User: The target is 3-methylmercaptopropionyl-CoA ligase: MIISGGENVYSAEVELALLKHPDIAMAAVVGAPDEKWGERVTALIVPKQGAALTEGEIQSHCRELLAGYKVPKTVLFEAALPLTPSGKVQKGPLRERLRHQ

The starting antibody Fv, with heavy (HC) and light (LC) chains each numbered sequentially: VH: QVQLQQPGTELVNPGASLKMSCKTSGYDFSFSHTHWVKQTPGQGLEWIGAILPVLGLISYSQKFKGKATLTTDTSSSTAYMQLSSLTSEDSAVYYCARSKRDSLQYWGQGTSVTVSS VL: QIVLTQSPSSLAVSVGEKVTLSCKSSQSLYLEFFEENYLAWYQQKSGRSPKLLLHWASTRASGVPDRFTGSGSGTDFTLTISSVKAEDLAVYYCQQSRTDVWTFGGGTKLEIK

Computed backbone of the complex, before any changes:
């Protein structure tokens, strides 16, 4: 659970919304440190091969599905995401990387 | 073709419980919030709560905590609201609605509940 | 919880007149990052379900006539009907979605003389 601007944001809800986009292969949502919000809702996206996605397109997609305060304020595009042996995304490494603005 | 279907009327005795249905079609029920709204005759709309079936996430208005219980059956795309310990103050029309773009874009026709005394 | 106060509670106007309805929020509904206000307006005719008119304060829902416009930001919002028609006889509600607990205003009853 992410607390952004005093509001609770469940990363799983945001991830499910992201994965409804036909051009997203993988998504992870974490809270990154933010001076204004406490935590900044941050999406890390692996596009499907050949897809051209922008931060604005991802945010617009989420605005159709999620309450506005849950929409990722930062969208980062990745070639791959770190996985556990069971195939779950490892969020620890992602949070550590994002501790530096 | 988004539809939310509710039974039209319910007559119930004081002190009883009532579980009403909202059967949906034409959209992804599991990933959509279903909201419930009360309207007392001659009065305004009151938001009761919302449920997101895929994650089992539920929000209630403070006034309705302990009065209303929201559940779903994803296999039948049906939302339920149970009202407990009915009194005449619970006599109202109850709507279910689907939210999109931070608003209630699709509404059921409402269930008119009368608590007889 | 966020309280929405609508005014007037009722009014009567003639066909063709301009109508302005007020909704005031106890807390700001503005989200700075997206520059949006989390307010919706609904129309409810007697015996029918509410119908969405506007979301995000000023964005018309599909099929809503251009005579319905929304304005305002923060705590003060307005629904304007530029030229009232007979079919606009209804109660109008505002509603906020700024948090996970939603609330409605008390409504404004519009009557046609």
């Amino acid at each position: 659970m992410i607390i952004s601007g005093g509001e609770n944001v469940y990363s799983a809800e945001v991830e499910l919304a992201l994965l409804k986009h036909p051009d997203i292969a993988m998504a992870a949502v974490v809270g990154a440190p933010d001076e204004k919000w406490g935590e900044r809702v941050t999406a890390l996206i692996v596009p499907k091969q050949g897809a051209a996605l922008t931060e604005g397109e991802i945010q617009s997609h989420c605005r159709e599905l999620l309450a506005g305060y849950k929409v990722p304020k930062t969208v980062l595009f990745e070639a791959a995401l770190p996985l556990t042996p069971s195939g779950k995304v490892q969020k620890g490494p992602l949070r550590e990387r994002l501790r530096h603005q | 073709q988004v539809q939310l279907q509710q039974p039209g009327t319910e007559l119930v005795n004081p002190g009883a419980s009532l579980k009403m249905s909202c059967k949906t079609s034409g959209y992804d029920f599991s990933f959509s919030h279903t909201h419930w709204v009360k309207q007392t005759p001659g009065q305004g709309l009151e938001w009761i709560g919302a449920i997101l079936p895929v994650l089992g996430l539920i929000s209630y208005s403070q006034k309705f905590k302990g009065k209303a219980t929201l559940t779903t059956d994803t296999s039948s795309s049906t939302a339920y609201m149970q009202l407990s310990s009915l009194t005449s103050e619970d006599s109202a029309v109850y709507y279910c609605a689907r939210s999109k773009r931070d608003s209630l874009q699709y509404w059921g026709q409402g269930t008119s509940v009368t608590v007889s005394s | 919880q966020i309280v929405l106060t609508q005014s007037p509670s009722s009014l009567a106007v003639s066909v063709g007149e301009k109508v302005t309805l007020s909704c005031k929020s106890s807390q700001s509904l503005y989200l700075e990052f997206f520059e949006e206000n989390y307010l919706a307006w609904y129309q409810q005719k007697s015996g029918r379900s509410p119908k969405l008119l506007l979301h995000w304060a000023s964005t018309r829902a599909s099929g809503v006539p251009d005579r319905f416009t929304g304005s305002g930001s923060g705590t003060d919002f307005t629904l304007t009907i530029s030229s009232v028609k007979a079919e606009d006889l209804a109660v109008y509600y505002c509603q906020q979605s700024r948090t996970d607990v939603w609330t409605f205003g008390g409504g404004t009853k519009l009557e046609i003389k």

Advisor: Every structure and effect here comes from comparing computed models, not from measurement.

User: The first variant changes HC aspartate 28 to tyrosine. Asp28 forms a salt bridge with target Lys20. True or false: variant and start bind about equally?

Advisor: False; predicted binding is far worse, with no reliable pose. Neutral tyrosine cannot replace the charge pairing, which may anchor this starting arrangement.

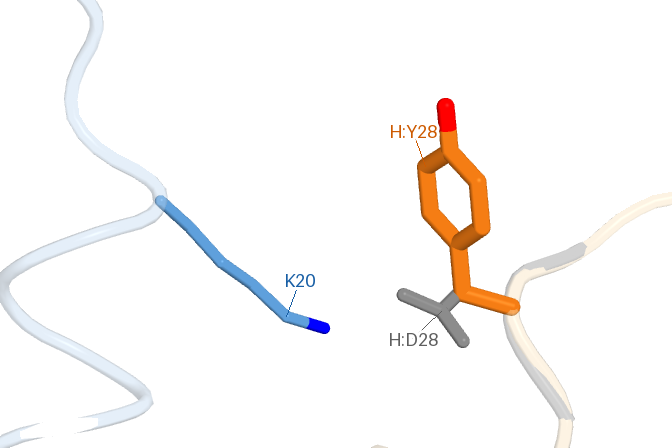
HC aspartate 28 to tyrosine beside target Lys20, with the old side chain gray, the new orange and target residues blue. In every panel, a dashed line is a polar contact in that particular model; the text counts only contacts that most of the models share.

User: HC Asp102 only grazes target Leu66, Ala67 and Gly68. Is aspartate 102 to histidine worth synthesizing for tighter binding?

Advisor: Likely yes; the predicted gain is large, making this the incumbent. His102 packs against target Arg63 and hydrogen-bonds to the Arg63 and Leu66 backbones, probably because histidine can donate to carbonyls where aspartate cannot. The pose shifts: HC His33 and Leu52 engage target Leu65, while some contacts go, including the Asp28 salt bridge.

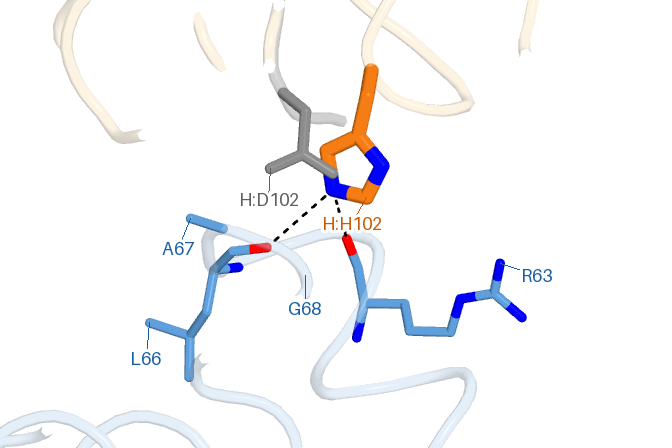
HC aspartate 102 to histidine, with target Arg63, Leu66, Ala67 and Gly68.

User: Now HC leucine 52 to proline, HC arginine 101 to serine and LC leucine 31 to isoleucine. The old residues respectively touch target Leu65, make a backbone hydrogen bond with Glu64, and contact Gly68 and Tyr69. Keep or drop?

Advisor: Drop it; predicted binding suffers badly, and no dependable pose emerges. Proline might distort its loop, but the edits cannot be separated.

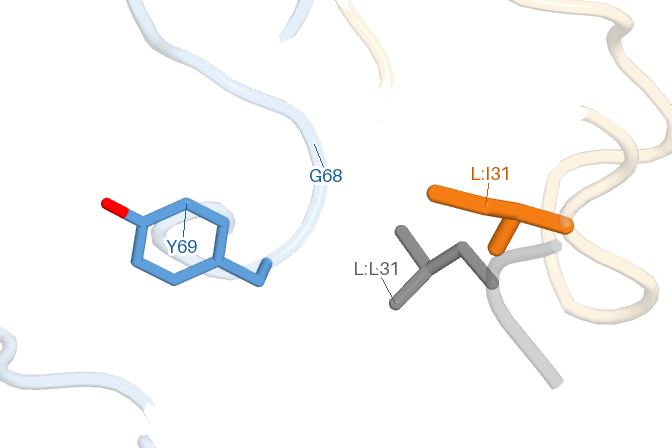
LC leucine 31 to isoleucine, with target Gly68 and Tyr69.

User: In LC, Phe33 rests on target Lys73, Arg98 pairs with Glu7, and Thr99 touches Tyr69. Do phenylalanine 33 to proline, arginine 98 to glutamine and threonine 99 to isoleucine together compromise binding?

Advisor: Yes, severely in the prediction, which finds no trustworthy pose. Losing the salt bridge or constraining a loop with proline could each contribute.

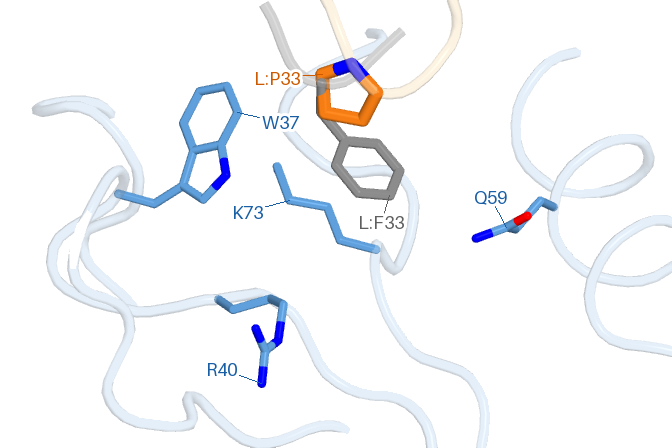
LC phenylalanine 33 to proline, with target Trp37, Arg40, Gln59 and Lys73.

User: Take HC leucine 52 to alanine, HC leucine 55 to tyrosine and LC arginine 98 to histidine. Leu52 touches target Leu65, Leu55 covers Leu16, Ala17 and Lys20, and Arg98 pairs with Glu7. Stickier?

Advisor: No, predicted to be far less sticky, without a credible pose. Two hydrophobic contacts and a charge pair change at once, so the cause is unresolved.

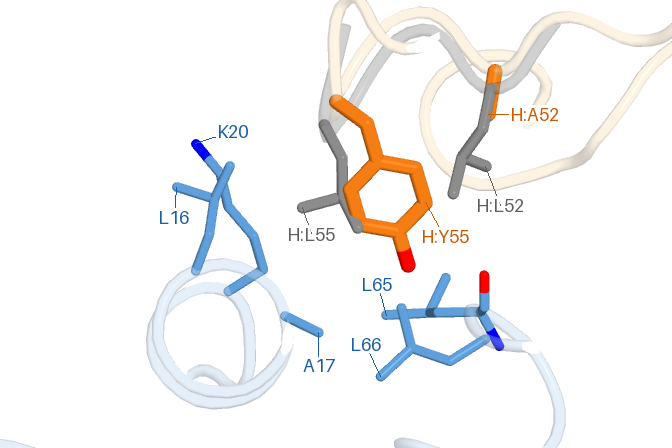
HC leucine 55 to tyrosine and leucine 52 to alanine, overlaid on the earlier pose with target Leu16, Ala17, Lys20, Leu65 and Leu66.

User: Next, HC serine 30 to threonine, LC glutamate 36 to aspartate and LC threonine 99 to aspartate. Ser30 has no stable contact, Glu36 pairs with target Arg63, and Thr99 touches Tyr69. True or false: this roughly equals the incumbent?

Advisor: False; it is predicted to bind better and becomes the incumbent. Thr30 stays uninvolved, Asp36 keeps the salt bridge, and Asp99 skims target Ala67 and Tyr69. LC Tyr38 gains a hydrogen bond to target Arg63, and LC Phe33 reaches Gln59. HC His102 loses its bond to target Leu66, and LC Glu32 leaves Trp37. A better fit around Arg63 may help, though no single edit earns the credit.

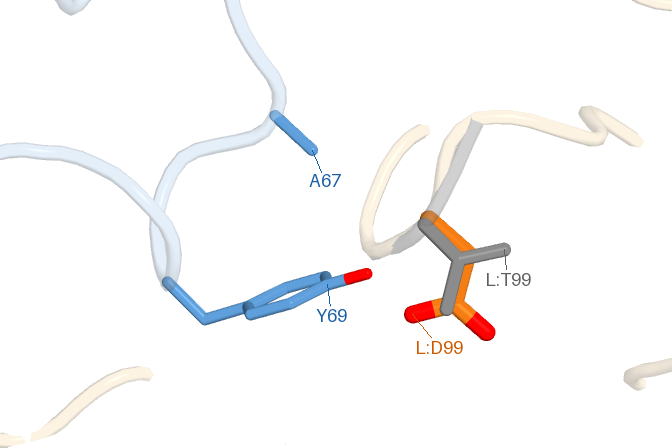
LC threonine 99 to aspartate, with target Ala67 and Tyr69.

User: Given that light contact with target Ala67 and Tyr69, is LC aspartate 99 to glutamate worth making?

Advisor: Probably not; predicted binding looks unchanged, so Asp99 stays. Glu99 approaches the like-charged target Glu7, apparently at little cost.

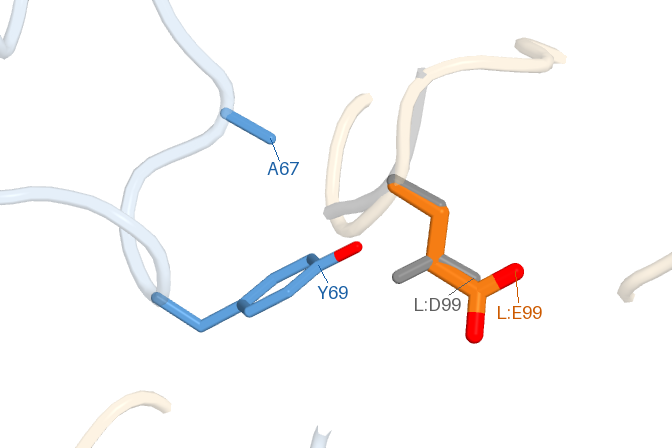
LC aspartate 99 to glutamate, with target Ala67 and Tyr69.

User: HC Leu55 lies against target Leu16, Ala17 and Lys20. Would you keep leucine 55 to phenylalanine?

Advisor: Drop it; modelled binding suffers. Phe55 touches the same residues, and HC His102 regains its bond to target Leu66. However, HC His33 loses a hydrogen bond to the target Leu65 backbone, and LC Phe33 leaves Gln59. The larger ring may fit this helical surface less well.

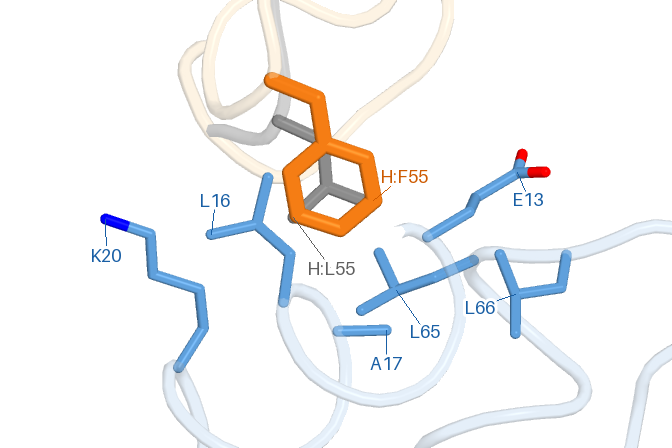
HC leucine 55 to phenylalanine, with target Leu16, Ala17, Lys20 and Leu65.

User: Consider HC phenylalanine 31 to tyrosine, LC leucine 31 to isoleucine and LC aspartate 100 to serine. Phe31 touches target Lys20, Leu31 touches Gly68 and Tyr69, and Asp100 pairs with Lys70 near the like-charged Glu13. Is binding compromised?

Advisor: Yes, heavily, by prediction. Tyr31 adds a hydrogen bond to the target Lys20 backbone, but Ile31 only brushes Gly68 and Tyr69, and Ser100 merely grazes Ala67. The missing Lys70 salt bridge is a plausible, unisolated cause.

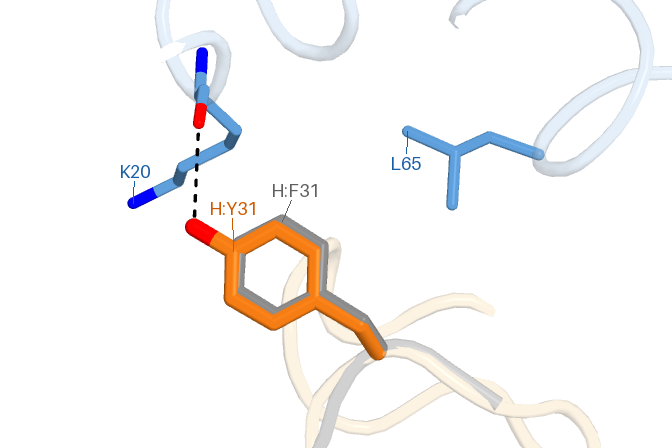
HC phenylalanine 31 to tyrosine, with target Lys20 and Leu65.

User: HC Leu57 packs against target Glu13. Does leucine 57 to threonine make the binder stickier?

Advisor: Yes, it is predicted stickier and takes over as incumbent. Thr57 hardly reaches Glu13, HC His33 loses its hydrogen bond to target Leu65, and HC Leu55 leaves Lys20. These losses don't explain the gain; perhaps a small polar residue better suits an acidic neighbor.

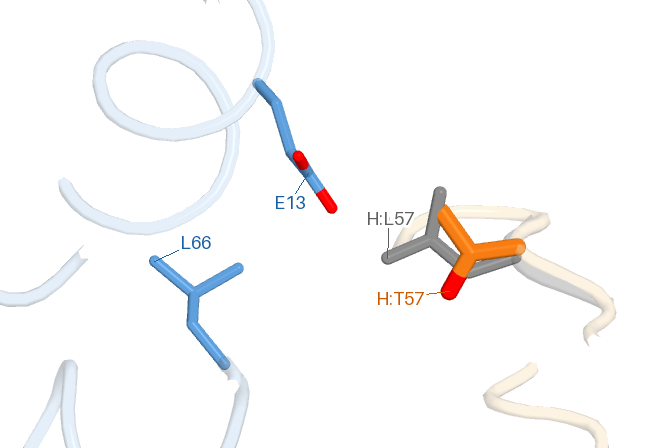
HC leucine 57 to threonine, with target Glu13 and Leu66.

User: HC Leu52 sits on target Leu65. True or false: leucine 52 to phenylalanine leaves binding about equal?

Advisor: False; computed binding is far worse. Phe52 still meets Leu65, but the hydrogen bonds from HC Arg101 to target Glu64 and LC Tyr38 to Arg63 disappear. LC Phe34 replaces Phe33 against target Gln59. The extra bulk probably pushes the interface out of alignment.

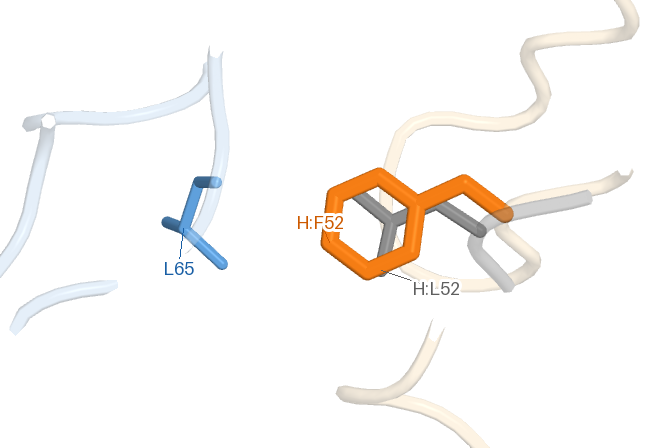
HC leucine 52 to phenylalanine, with target Leu65.

User: LC Phe34 contacts target Arg63 and Val71. Is phenylalanine 34 to threonine worth synthesizing?

Advisor: No, it is expected to bind worse. Thr34 only skims target Arg63 and Gly68, and LC Asp36 and Tyr38 both lose their bonds to Arg63. LC Phe33 moves from target Gln59 to Val71 and Pro72. The ring at 34 probably holds Arg63 in place for its polar partners.

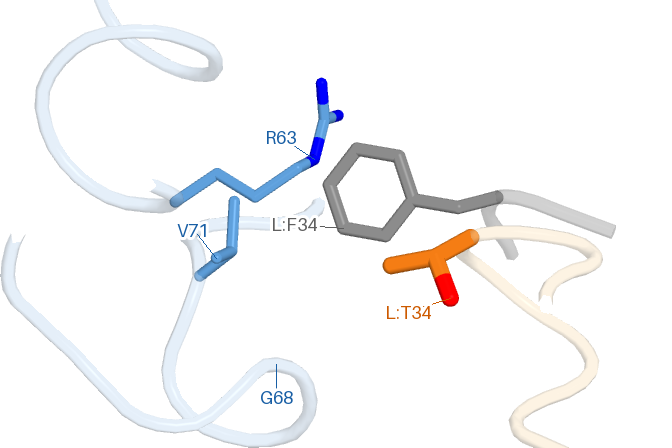
LC phenylalanine 34 to threonine, with target Arg63, Gly68 and Val71.

User: Now HC phenylalanine 31 to tryptophan, LC leucine 31 to isoleucine and LC phenylalanine 33 to leucine. The old residues respectively touch target Lys20, Gly68 with Tyr69, and Gln59 with Lys73. Keep or drop?

Advisor: Keep it as the incumbent; predicted binding improves. Trp31 spans target Lys20, His61 and Leu65, Ile31 retains both contacts, and Leu33 adds Val71. LC Glu32 regains target Trp37, while HC His102 leaves Ala67. Broader packing may explain the shared gain. Ile31 also appears in two much poorer variants, so it is evidently tolerable in the right company.

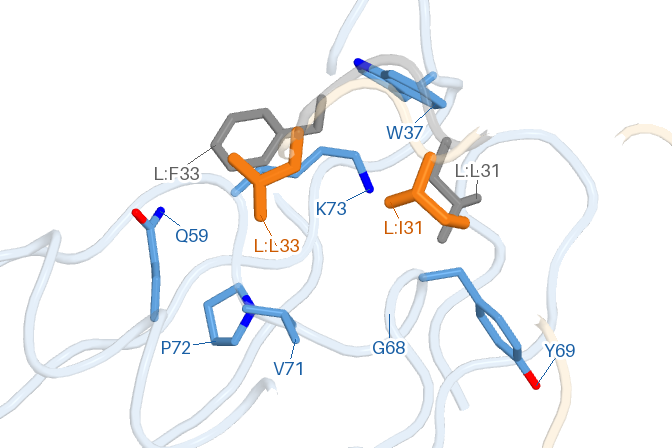
LC phenylalanine 33 to leucine and leucine 31 to isoleucine, with target Gln59, Gly68, Tyr69, Val71 and Lys73.

User: Try HC leucine 55 to tyrosine, LC leucine 33 to asparagine and LC aspartate 100 to asparagine. Leu55 touches target Leu16 and Ala17, Leu33 touches Gln59, Val71 and Lys73, and Asp100 pairs with Lys70. Do they compromise binding?

Advisor: Yes, the predicted loss is large, with no settled pose. Added bulk, lost hydrophobic packing and a neutralized charge are all possible causes.

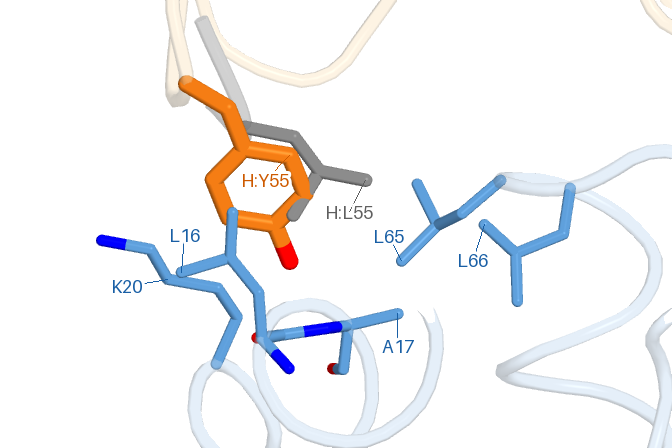
HC leucine 55 to tyrosine, overlaid on the earlier pose with target Leu16, Ala17, Lys20, Leu65 and Leu66.

User: What about HC leucine 55 to phenylalanine, LC leucine 33 to isoleucine and LC tryptophan 56 to tyrosine? The leucines have those same contacts, and Trp56 leans on target Arg63. Stickier?

Advisor: No, far less sticky in the model. Phe55 adds target Leu65, Ile33 loses Gln59, and Tyr56 hydrogen-bonds to Arg63. With further gains at HC His102 and LC Phe34, the contacts don't explain the drop. Phe55 is a suspect, having fared worse alone.

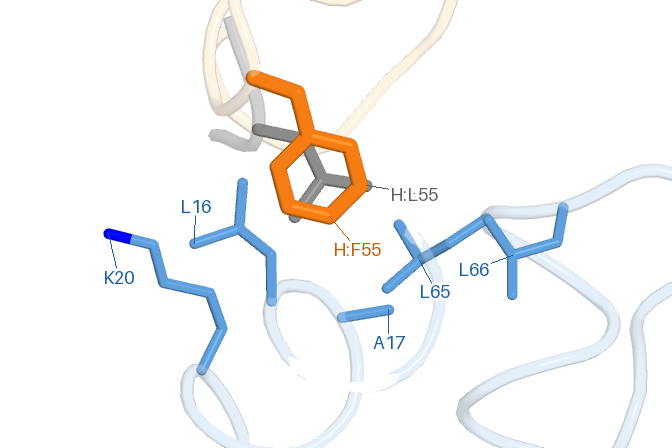
HC leucine 55 to phenylalanine, with target Leu16, Ala17, Lys20 and Leu65.

User: Take HC histidine 33 to lysine, LC phenylalanine 34 to aspartate and LC arginine 98 to methionine. His33 touches target Leu65, Phe34 touches Arg63 and Val71, and Arg98 pairs with Glu7. True or false: about equal to the incumbent?

Advisor: False; predicted binding is far worse. Lys33 finds no stable partner, Asp34 pairs with target Arg63 but leaves Val71, and Met98 only grazes Ala67 through Tyr69. The new salt bridge apparently cannot offset the lost packing and Glu7 pairing.

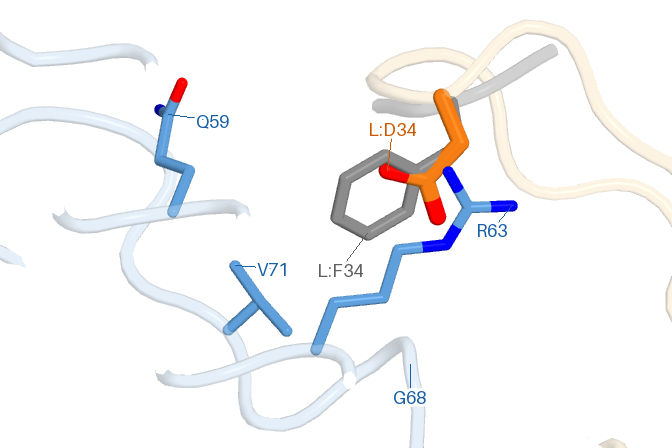
LC phenylalanine 34 to aspartate, with target Gln59, Arg63, Gly68 and Val71.

User: LC Glu32 pairs with target Lys36 and touches Trp37. Is glutamate 32 to tyrosine worth making?

Advisor: No, predicted binding is worse. Tyr32 keeps the Trp37 contact, and LC Phe34 gains target Gln59, but the Lys36 salt bridge is gone. The charge probably matters here.

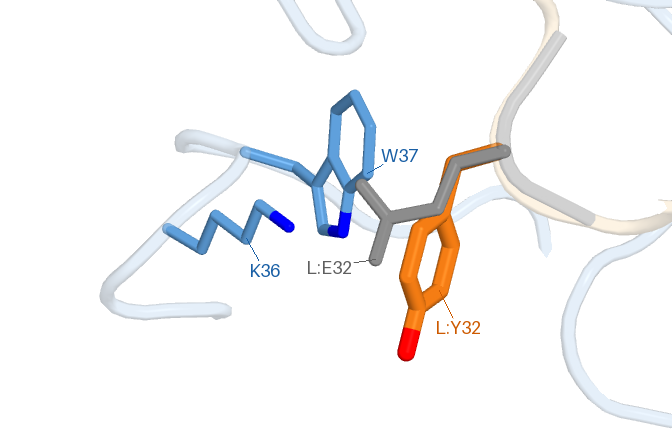
LC glutamate 32 to tyrosine, with target Lys36 and Trp37.

User: Which design comes out best, and what does this target want?

Advisor: The best carries HC Thr30, Trp31, Thr57 and His102 with LC Ile31, Leu33, Asp36 and Asp99. It has a confidently modelled interface and far better predicted binding than the start: VH: QVQLQQPGTELVNPGASLKMSCKTSGYDFTWSHTHWVKQTPGQGLEWIGAILPVLGTISYSQKFKGKATLTTDTSSSTAYMQLSSLTSEDSAVYYCARSKRHSLQYWGQGTSVTVSS VL: QIVLTQSPSSLAVSVGEKVTLSCKSSQSLYIELFEDNYLAWYQQKSGRSPKLLLHWASTRASGVPDRFTGSGSGTDFTLTISSVKAEDLAVYYCQQSRDDVWTFGGGTKLEIK

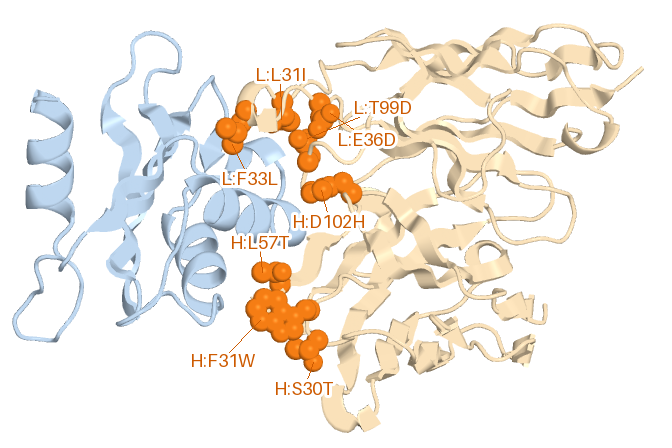
The final complex, with the target pale blue, the binder pale orange and changed side chains as orange spheres.

The predictions favor surrounding target Arg63, with histidine at HC 102 bonding to its backbone, aromatics at LC 34, 38 and 56, and an acid at LC 36. Next door, HC Arg101 makes a backbone hydrogen bond with target Glu64.

They favor leucines at HC 52 and 55 against target Leu65, Leu16 and Ala17, and the smaller, polar threonine at HC 57 near Glu13. Tryptophan at HC 31 and aliphatic residues at LC 31 and 33 extend the packing, though they succeed only as a tested group.

They also favor keeping complementary charges: LC Glu32 for target Lys36 and, on evidence from combined edits, LC Arg98 for Glu7 and LC Asp100 for Lys70. They disfavor aromatic bulk at HC 52 or 55, small polar replacements for LC Phe34, and giving up those salt bridges for extra contacts elsewhere.